# An antibody Fv against an archaeal DUF1699 family protein

This site on an archaeal DUF1699 family protein mixes two kinds of chemistry. Hydrophobic helix side chains lie beside glutamates and beside loops whose backbone offers hydrogen bonds, so a binder has to cover a greasy surface without stranding the polar groups around it. All structures and binding outcomes here are computed from models of the complex, and none is measured.

Target sequence: MKIIKFTNKEKVIKEIEKGVEDEVVYLSIRPSIDVIVALLENDPNIRIILCPPSLYNLTSTRVKNALKKVGISLEKGSHKVGRPVKYNKRDIEEILKLYNSGIPVSKIANELGIPRRTIYYYLNKVKNNEL

Starting Fv: VH: QVQLTESGPGLVAPSQSLSITCTVSGFSLTKHNVHWVRQPPGKGLEWLVVIRSDDRKYYNSALKSRLSISKDNSKSQVFLKMNSLQTDDTAMYYCARFKQGNYWGQGTTLTVSS VL: DIELTQSPATLSVTPGDSVSLSCRASQSVKYRLHWYQQKSHESPRLLIKYIFFLDSGIPSRFSGSGSGTDFTLSINSVETEDFGMYFCQQSYSPTLTFGGGTKLEIK

A model of the two together, with the target as the first chain:
């Protein structure tokens, strides 16, 4: 995944113009037509643009339609800033085992050394079939 | 400011060779590809060849036995050669850059006539 | 090399008419299809890149559509400045190709 944190559109385009090979590109700005064209021109493998949920919601219908027409998915996501090292499948399975046994999330957090917000995050993903 | 300028002989006899030069300014040949495109009088555009920033070359398959391309990065020049000229090689010859903008030279006319 | 077939070869219209120009590729070029305009004695001018996206300064009466192998350039309400040649071009292959062109002329 290529992560582009610039908040100025001209800097975002300049970074893309260096060449990108990634299928997934994270943007900290609303995608615009200029940015889409720059990605098409400089990333032969582009398939997914990730952006924060707030910027996804502010992205115009015109831009969302343009992305769909060229086969690029716009998705809500984060570049994982402030998130600890990803917990592996085994850790997630252990969280689920303890939760399904009726153990409170606060106690699961203590037992595994995993923050409560991280446990709720994975429980919500499983509930929504996103794992 | 990005510019491309073609220079060539203008008039050439059949069976001889064409040599034309594209001089570029406002960008580096180490960072951008340059294409050659020709257009016979009253006819369409025919893509000929590209020389890439990394010196890789791709040719129109119908013409590749007669075409060669090279460049001098320090002089900002791209060189096109075409052998065994015939009267149907009479055309306007353009050099162009297609990425991060779309820039064409004004073209240079080649007439192949005895 | 990928062939691009444009039709019709000539299209005669009155200013104010709306027109569509066709480009068909011999194999899929995905979304890497572009449109150029050329007026007499001028270098080609890029109109539309990647099927849909107008180049800077191109009027909104121009639009592109299509996918894969079948592409259309549309001009809504043709103006007198629009008469000339129109070419499609693919950049999917490292060996680029242009269509044969469509001449848009005044009826």
């Amino acid at each position: 995944m290529k992560i582009i944190k610039f908040t100025n559109k001209e800097k975002v385009i300049k970074e893309i113009e260096k060449g990108v090979e990634d299928e997934v590109v994270y943007l900290s700005i609303r995608p615009s037509i200029d940015v889409i064209v720059a990605l098409l021109e400089n990333d032969p493998n582009i398939r997914i643009i990730l952006c924060p949920p707030s910027l996804y919601n502010l992205t115009s219908t015109r831009v969302k339609n343009a992305l769909k027409k060229v086969g690029i998915s716009l998705e809500k996501g984060s570049h994982k800033v402030g998130r600890p090292v990803k917990y592996n499948k085994r850790d997630i399975e252990e969280i689920l085992k303890l939760y399904n046994s009726g153990i409170p999330v606060s106690k699961i957090a203590n037992e595994l050394g995993i923050p409560r917000r991280t446990i709720y995050y994975y429980l919500n993903k499983v509930k929504n079939n996103e794992l | 400011q990005v510019q491309l300028t073609e220079s060539g002989p203008g008039l050439v006899a059949p069976s001889q060779s064409l040599s034309i030069t594209c001089t570029v300014s406002g960008f580096s040949l180490t960072k951008h590809n340059v294409h050659w495109v020709r257009q016979p009088p009253g006819k369409g555009l025919e893509w000929l060849v590209v020389i890439r920033s990394d010196d890789r070359k791709y040719y129109n398959s119908a013409l590749k036995s007669r075409l060669s391309i090279s460049k001098d990065n320090s002089k900002s020049q791209v060189f096109l050669k075409m052998n065994s000229l015939q009267t149907d090689d009479t055309a306007m010859y353009y050099c162009a850059r297609f990425k991060q903008g779309n820039y064409w030279g004004q073209g240079t006319t080649l007439t192949v006539s005895s | 090399d990928i062939e691009l077939t444009q039709s019709p070869a000539t299209l005669s219209v009155t200013p104010g008419d709306s027109v569509s120009l066709s480009c068909r590729a011999s194999q899929s070029v995905k979304y890497r299809l572009h449109w150029y305009q050329q007026k007499s004695h001028e270098s080609p001018r890029l109109l539309i890149k990647y099927i849909f996206f107008l180049d800077s300064g191109i009027p909104s009466r121009f639009s592109g559509s299509g996918s894969g192998t079948d592409f259309t350039l549309s001009i809504n309400s043709v103006e007198t400045e629009d008469f000339g040649m129109y070419f499609c071009q693919q950049s999917y292959s490292p060996t680029l190709t242009f269509g044969g062109g469509t001449k848009l002329e005044i009826k």

Numbering is sequential along each chain, and binder residues are marked heavy or light. Each candidate is built on and compared with the reference, the best design so far.

At the start, light CDR2 lies against the target's helices, with light CDR1 alongside at target Leu40 and Val70. Heavy CDR3 meets target Glu17, Glu41 and Asn42.

## Light CDR3 and the hydrophobic patch

The first candidate changes light Ser91 to Asp, at a CDR3 position with no steady target contact. It is predicted to bind better and becomes the reference. The aspartate makes no lasting contact either, so the contacts leave the gain unexplained.

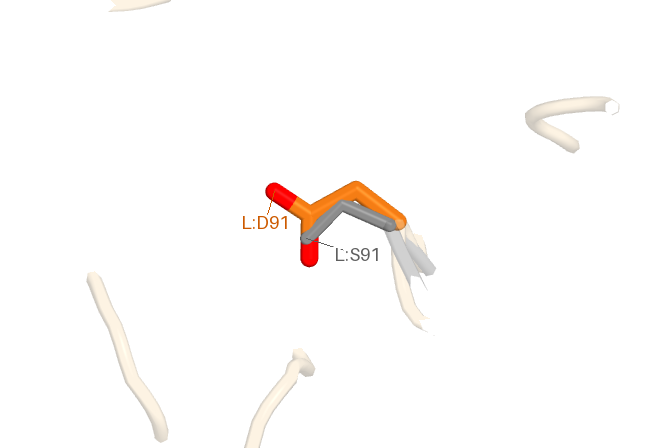
Light Ser91 to Asp, with the old side chain gray and the new one orange; target residues, blue in these close-ups, are too distant to appear. Only one of the repeated predictions is pictured each time, with dashes for its possible hydrogen bonds; the text follows the consensus of the predictions, so the two can differ.

Light Phe53, which rests on target Ile33, Val37, Leu40, Ala66 and Val70, is changed to Asp. Predicted binding is far weaker, and the model cannot place the binder with confidence. A small charged group probably both uncovers this hydrophobic patch and resists being buried against it.

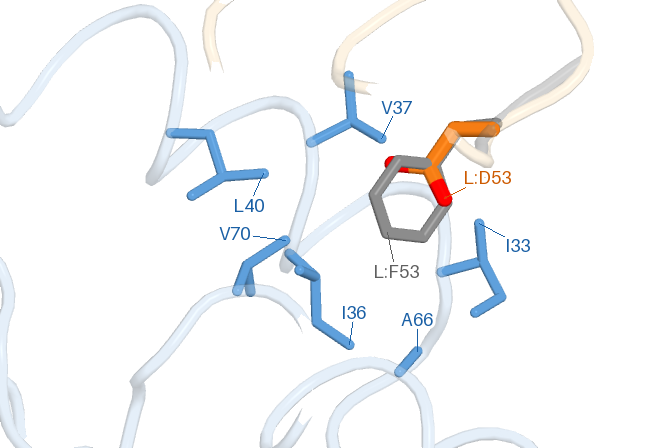
Light Phe53 to Asp, laid onto the reference pose, with target Ile33, Val37, Leu40, Ala66 and Val70.

The next candidate pairs light Tyr31 to Phe with light Phe52 to Ala. The tyrosine lies against target Leu40 and Val70, and the phenylalanine against target Lys69 and Val70. The calculation disfavors the pair. Light Phe31 keeps the same neighbors, while light Ala52 reaches only target Lys69 and light Ile51 now meets target Val70. Either the missing hydroxyl or the smaller side chain could be responsible.

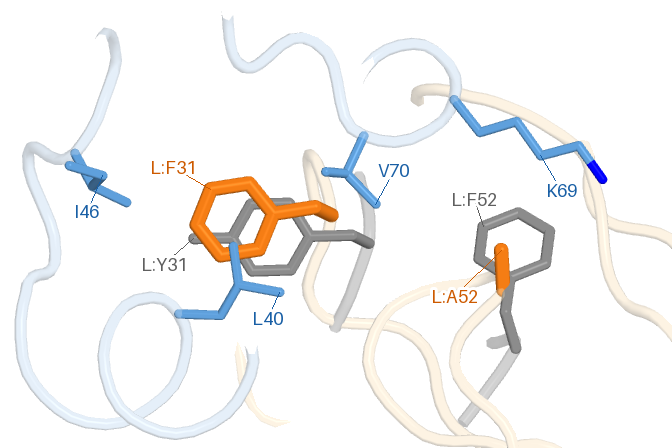
Light Tyr31 to Phe and light Phe52 to Ala, with target Leu40, Ile46, Lys69 and Val70.

Light Phe53 to Leu puts an aliphatic side chain where the ring covers the patch around target Val37 and Leu40. This is a far poorer predicted binder, with no reliable placement. Since both Leu and Asp fall short, the patch seems to need the ring's breadth and flat shape as well as its hydrophobicity.

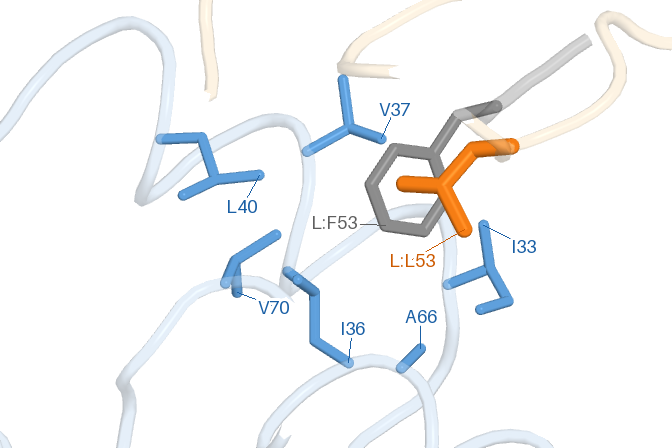
Light Phe53 to Leu, with target Ile33, Ile36, Val37, Leu40, Ala66 and Val70.

## Around target Glu41 and Val70

Heavy Lys99 to Gln is combined with light Tyr31 to Asn. The lysine rests against target Glu41, and the tyrosine against target Leu40 and Val70. Together they are predicted to destabilize the complex greatly. Heavy Gln99 only grazes target Glu41. Light Asn31 still touches target Val70 and hydrogen-bonds to its backbone, but loses Leu40. The cost may come from removing a positive charge beside a glutamate, removing a ring, or both.

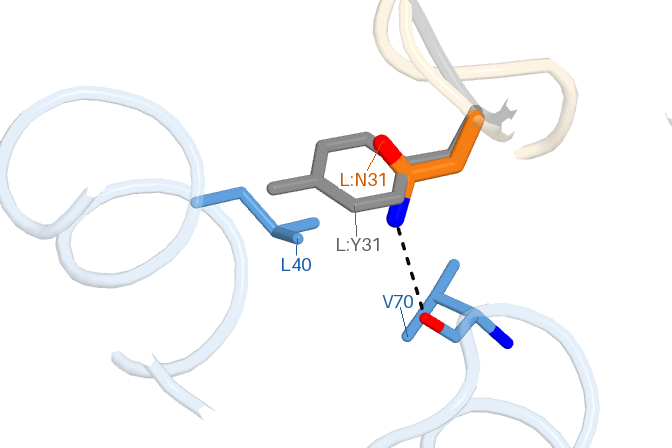
Light Tyr31 to Asn, with target Leu40 and Val70.

Light Tyr50 spans target Val37, Leu40 and Glu41, and the next substitution makes it Asp. The candidate is predicted to bind far worse, and its position on the target is uncertain. Aspartate likely gives up hydrophobic cover while bringing a repelling charge toward target Glu41.

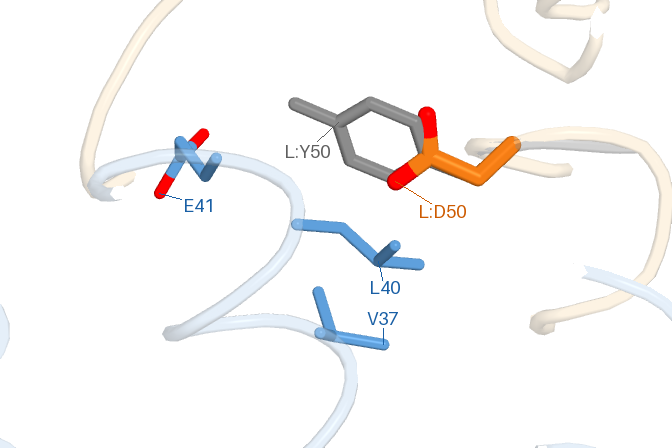
Light Tyr50 to Asp, laid onto the reference pose, with target Val37, Leu40 and Glu41.

Heavy Lys99 to Phe and light Phe52 to Glu replace the residues that meet target Glu41 and target Lys69 and Val70, respectively. The calculation strongly disfavors this candidate and yields no trustworthy pose. A ring cannot complement a glutamate's charge, and a carboxylate is a poor neighbor for valine, but the two effects cannot be separated.

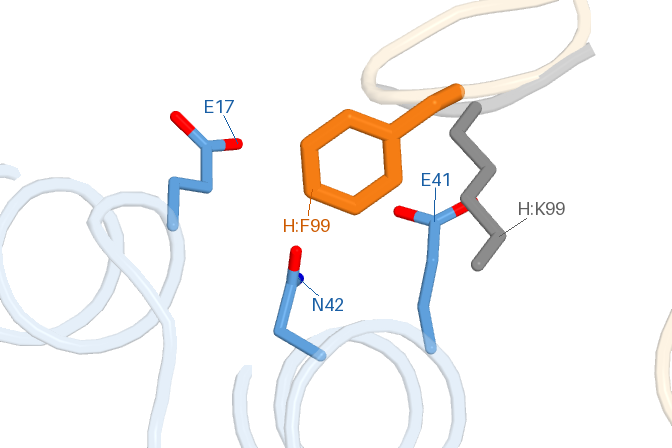
Heavy Lys99 to Phe, laid onto the reference pose, with target Glu17, Glu41 and Asn42.

## The rim and the CDR3 loops

Heavy Arg52 to Ser, in CDR2, comes with light Lys30 to Arg, in CDR1. Neither old residue touches the target steadily. Predicted binding is stronger, and both substitutions enter the reference. Heavy Ser52 stays clear of the target, while light Arg30 brushes target Pro44, Ile46 and Val70. Arginine's longer reach may help, though neither substitution is tested alone.

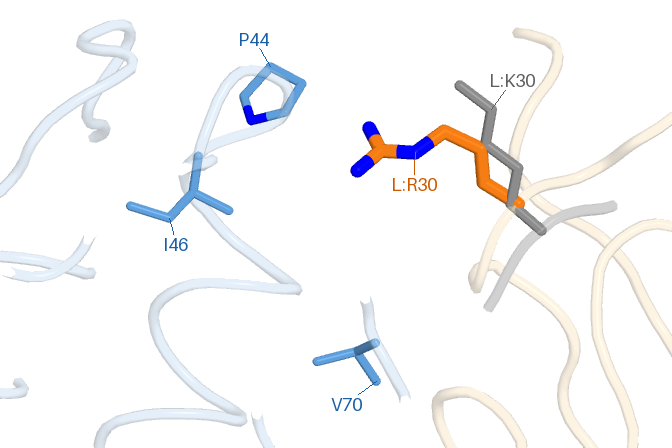
Light Lys30 to Arg, with target Pro44, Ile46 and Val70.

Heavy Gln100 to Gly removes a side chain that lies against target Glu17 and hydrogen-bonds to its backbone and to target Asn42. The result is a poorer predicted binder. Only the bond from its own backbone to target Glu41 survives. Elsewhere, light Lys49 gains a salt bridge to target Glu41, light Arg32 loses its bond to the backbone of target Leu40, and the light CDR2 rings adjust their packing. The new contacts apparently do not make up for the lost ones.

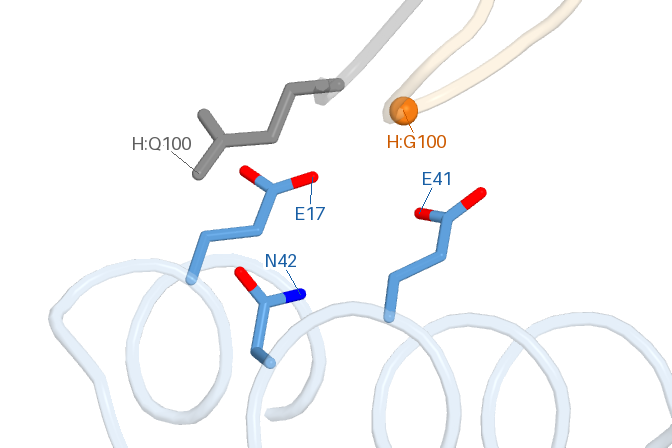
Heavy Gln100 to Gly, with target Glu17, Glu41 and Asn42.

Light Leu96, a CDR3 residue without steady target contact, is changed to Tyr. Predicted binding is about the same, so the reference keeps Leu. The larger ring also finds no partner on the target, which likely explains the indifference.

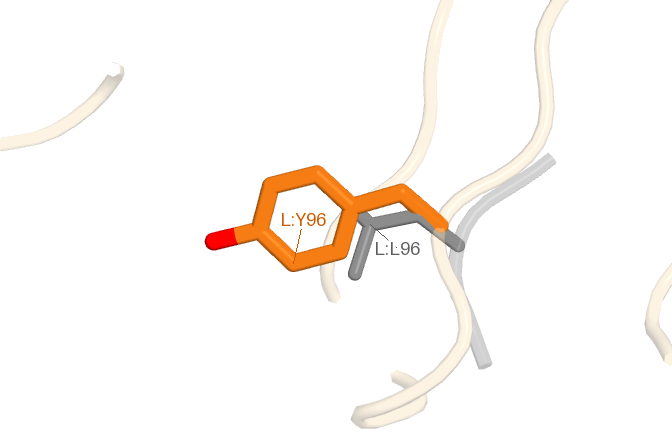
Light Leu96 to Tyr, with no target residue near enough to draw.

Light Arg30 to Glu reverses the charge of the residue skimming target Pro44, Ile46 and Val70. This candidate is predicted to bind far worse. The glutamate makes no steady contact, and the pose shifts. Heavy Gln100 loses its bond to the backbone of target Glu17, and light Lys49 trades target Val37 for a salt bridge with target Glu41. A carboxylate may be ill suited to the backbone carbonyls of the nearby target loop.

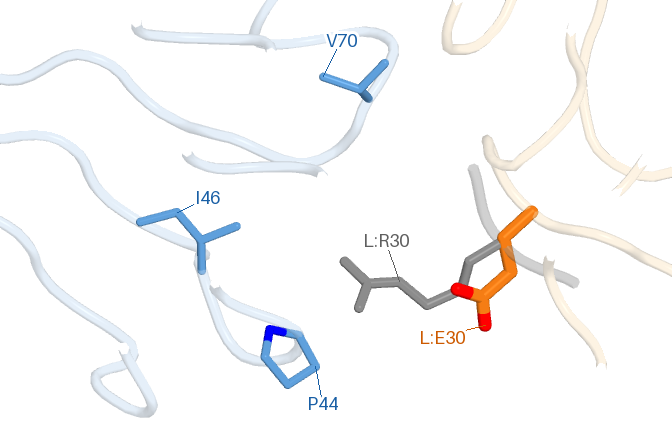
Light Arg30 to Glu, with target Pro44, Ile46 and Val70.

Heavy Phe98, in CDR3, has only a glancing contact with target Glu41 and is changed to Asn. The calculation disfavors it. Asparagine touches that glutamate just as lightly, so the contacts offer no explanation, although the ring may help support its own loop.

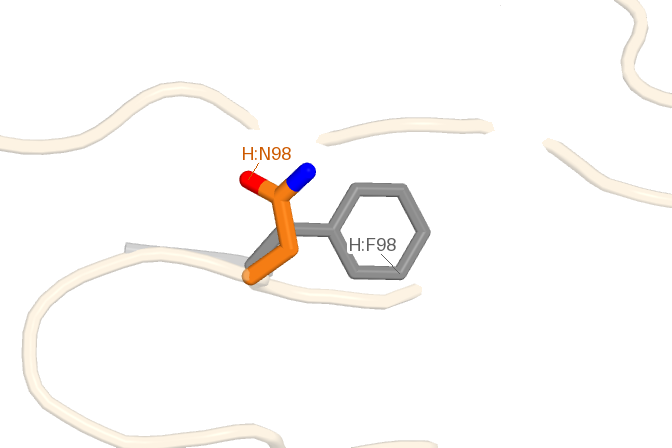
Heavy Phe98 to Asn, with no target residue near enough to draw.

## Light CDR2 and CDR1 beside the target's loops

Light Phe52 to Met replaces the ring that sits on target Lys69 and Val70. The substitution is predicted to stabilize the complex and is carried forward. Methionine keeps both neighbors and adds target Ala66, while light Tyr50 gains a hydrogen bond to target Glu41 and light Arg30 comes close to the like charge of target Arg47. A long, flexible, nonpolar chain may follow this helix better than a rigid ring.

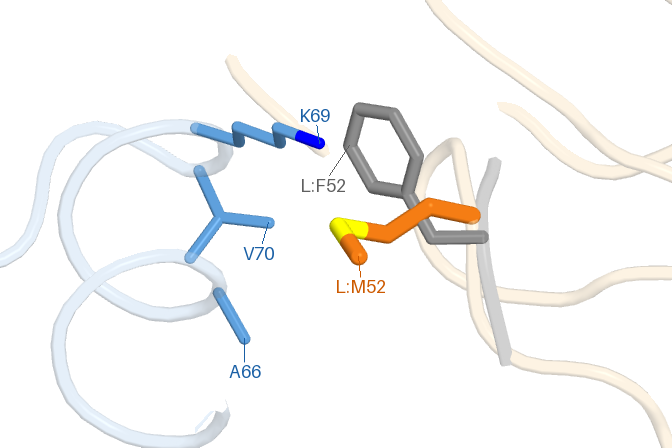
Light Phe52 to Met, with target Ala66, Lys69 and Val70.

In this reference, light Arg30 hydrogen-bonds to the backbone of target Pro44 and Ile46, close to target Arg47. Changing light Arg30 to Phe makes predicted binding far weaker. The ring finds no steady contact, and the hydrogen bonds from light Tyr31 to the backbone of target Leu40 and from light Tyr50 to target Glu41 also disappear. Arginine's backbone bonds appear to be worth more than relief from the charge repulsion.

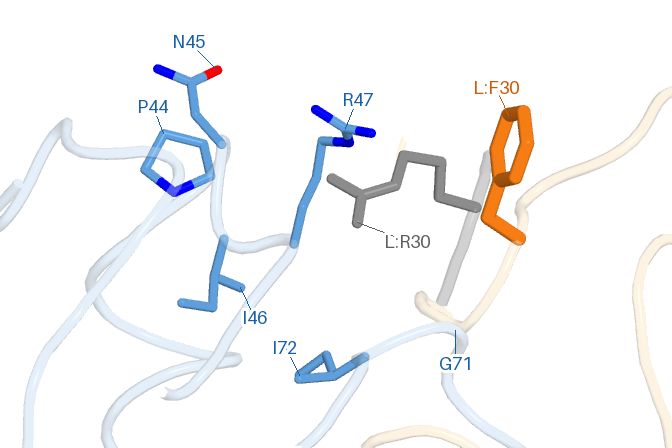
Light Arg30 to Phe, with target Pro44, Ile46 and Arg47.

Light Tyr31 to Lys is paired with light Arg32 to Val. The tyrosine now hydrogen-bonds to the backbone of target Leu40 and Asp43 and nestles against target Leu40, Ile46 and Val70, while the arginine also bonds to the Leu40 backbone. The candidate is a much poorer predicted binder, without a dependable pose. Lysine lacks the ring and valine's side chain cannot hydrogen-bond, so either could be the cause.

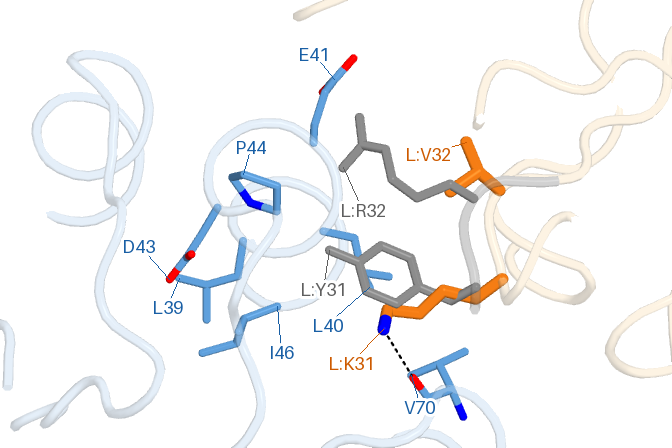
Light Tyr31 to Lys and light Arg32 to Val, with target Leu40, Asp43, Ile46 and Val70.

Light Tyr31 to Leu alters that same mix of packing and backbone bonds on its own. It is predicted to bind far worse, and the model settles on no convincing arrangement. Leucine has neither the flat ring nor the hydroxyl. Every candidate that replaces this tyrosine is disfavored, which suggests both features are useful, though only this one isolates the position.

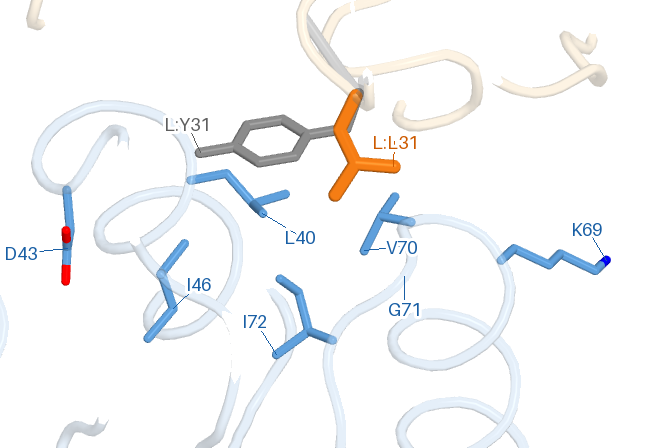
Light Tyr31 to Leu, laid onto the reference pose, with target Leu40, Asp43, Ile46 and Val70.

Light Arg30 to Trp puts an indole in place of the group bonded to the backbone of target Pro44 and Ile46. Predicted binding is weaker, though the drop is smaller than with Phe. Tryptophan merely brushes target Arg47, and light Tyr50 loses its bond to target Glu41. Like Glu and Phe, it seems unable to reproduce arginine's hold on the loop backbone.

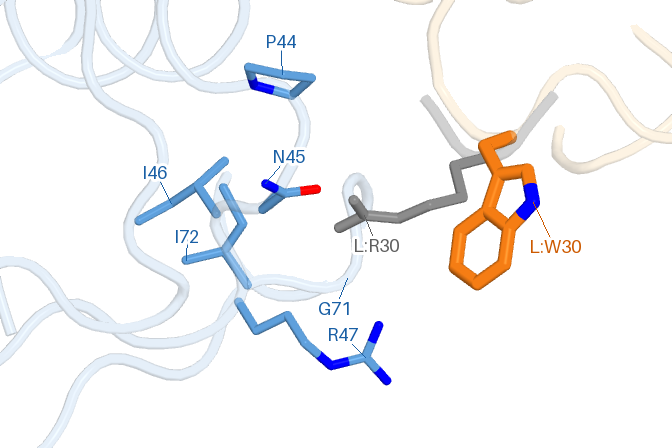
Light Arg30 to Trp, with target Pro44, Ile46 and Arg47.

## The whole complex

The best design carries heavy Arg52 to Ser, light Lys30 to Arg, light Phe52 to Met and light Ser91 to Asp. It is predicted to bind far better than the starting Fv, and its interface is modeled with confidence.

Final Fv: VH: QVQLTESGPGLVAPSQSLSITCTVSGFSLTKHNVHWVRQPPGKGLEWLVVISSDDRKYYNSALKSRLSISKDNSKSQVFLKMNSLQTDDTAMYYCARFKQGNYWGQGTTLTVSS VL: DIELTQSPATLSVTPGDSVSLSCRASQSVRYRLHWYQQKSHESPRLLIKYIMFLDSGIPSRFSGSGSGTDFTLSINSVETEDFGMYFCQQDYSPTLTFGGGTKLEIK

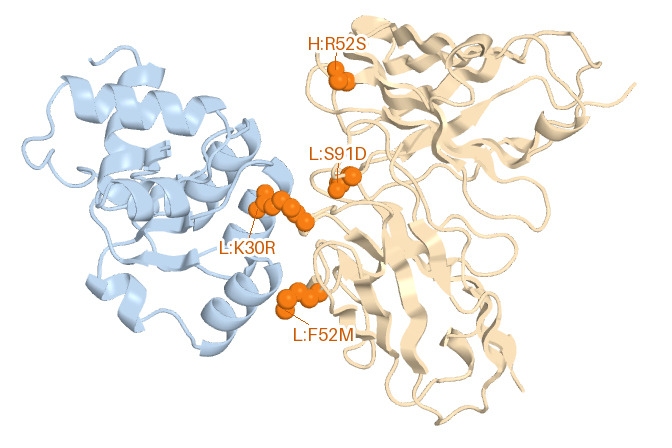
The final complex, with the target pale blue, the binder pale orange and the side chains that differ from the start as orange spheres.

## What this target wants

The predictions favor aromatic cover from light Phe53 and Tyr50 over the helical patch around target Val37 and Leu40, with flexible, nonpolar light Met52 along target Ala66, Lys69 and Val70. Toward the neighboring loop they favor hydrogen-bond donors that reach the target's backbone: light Arg30, and light Tyr31, whose ring also covers hydrophobic side chains. Light Arg32 adds a backbone bond and heavy Lys99 meets target Glu41, but both are only tested in pairs. In heavy CDR3, the calculation prefers Gln100 to Gly and Phe98 to Asn.

The predictions argue against acidic residues at light 30, 50 and 53, against leucine in place of the ring at light 31 or 53, and against aromatics at light 30. Light Asp91 is favored without any steady target contact, so positions away from the interface also deserve attention.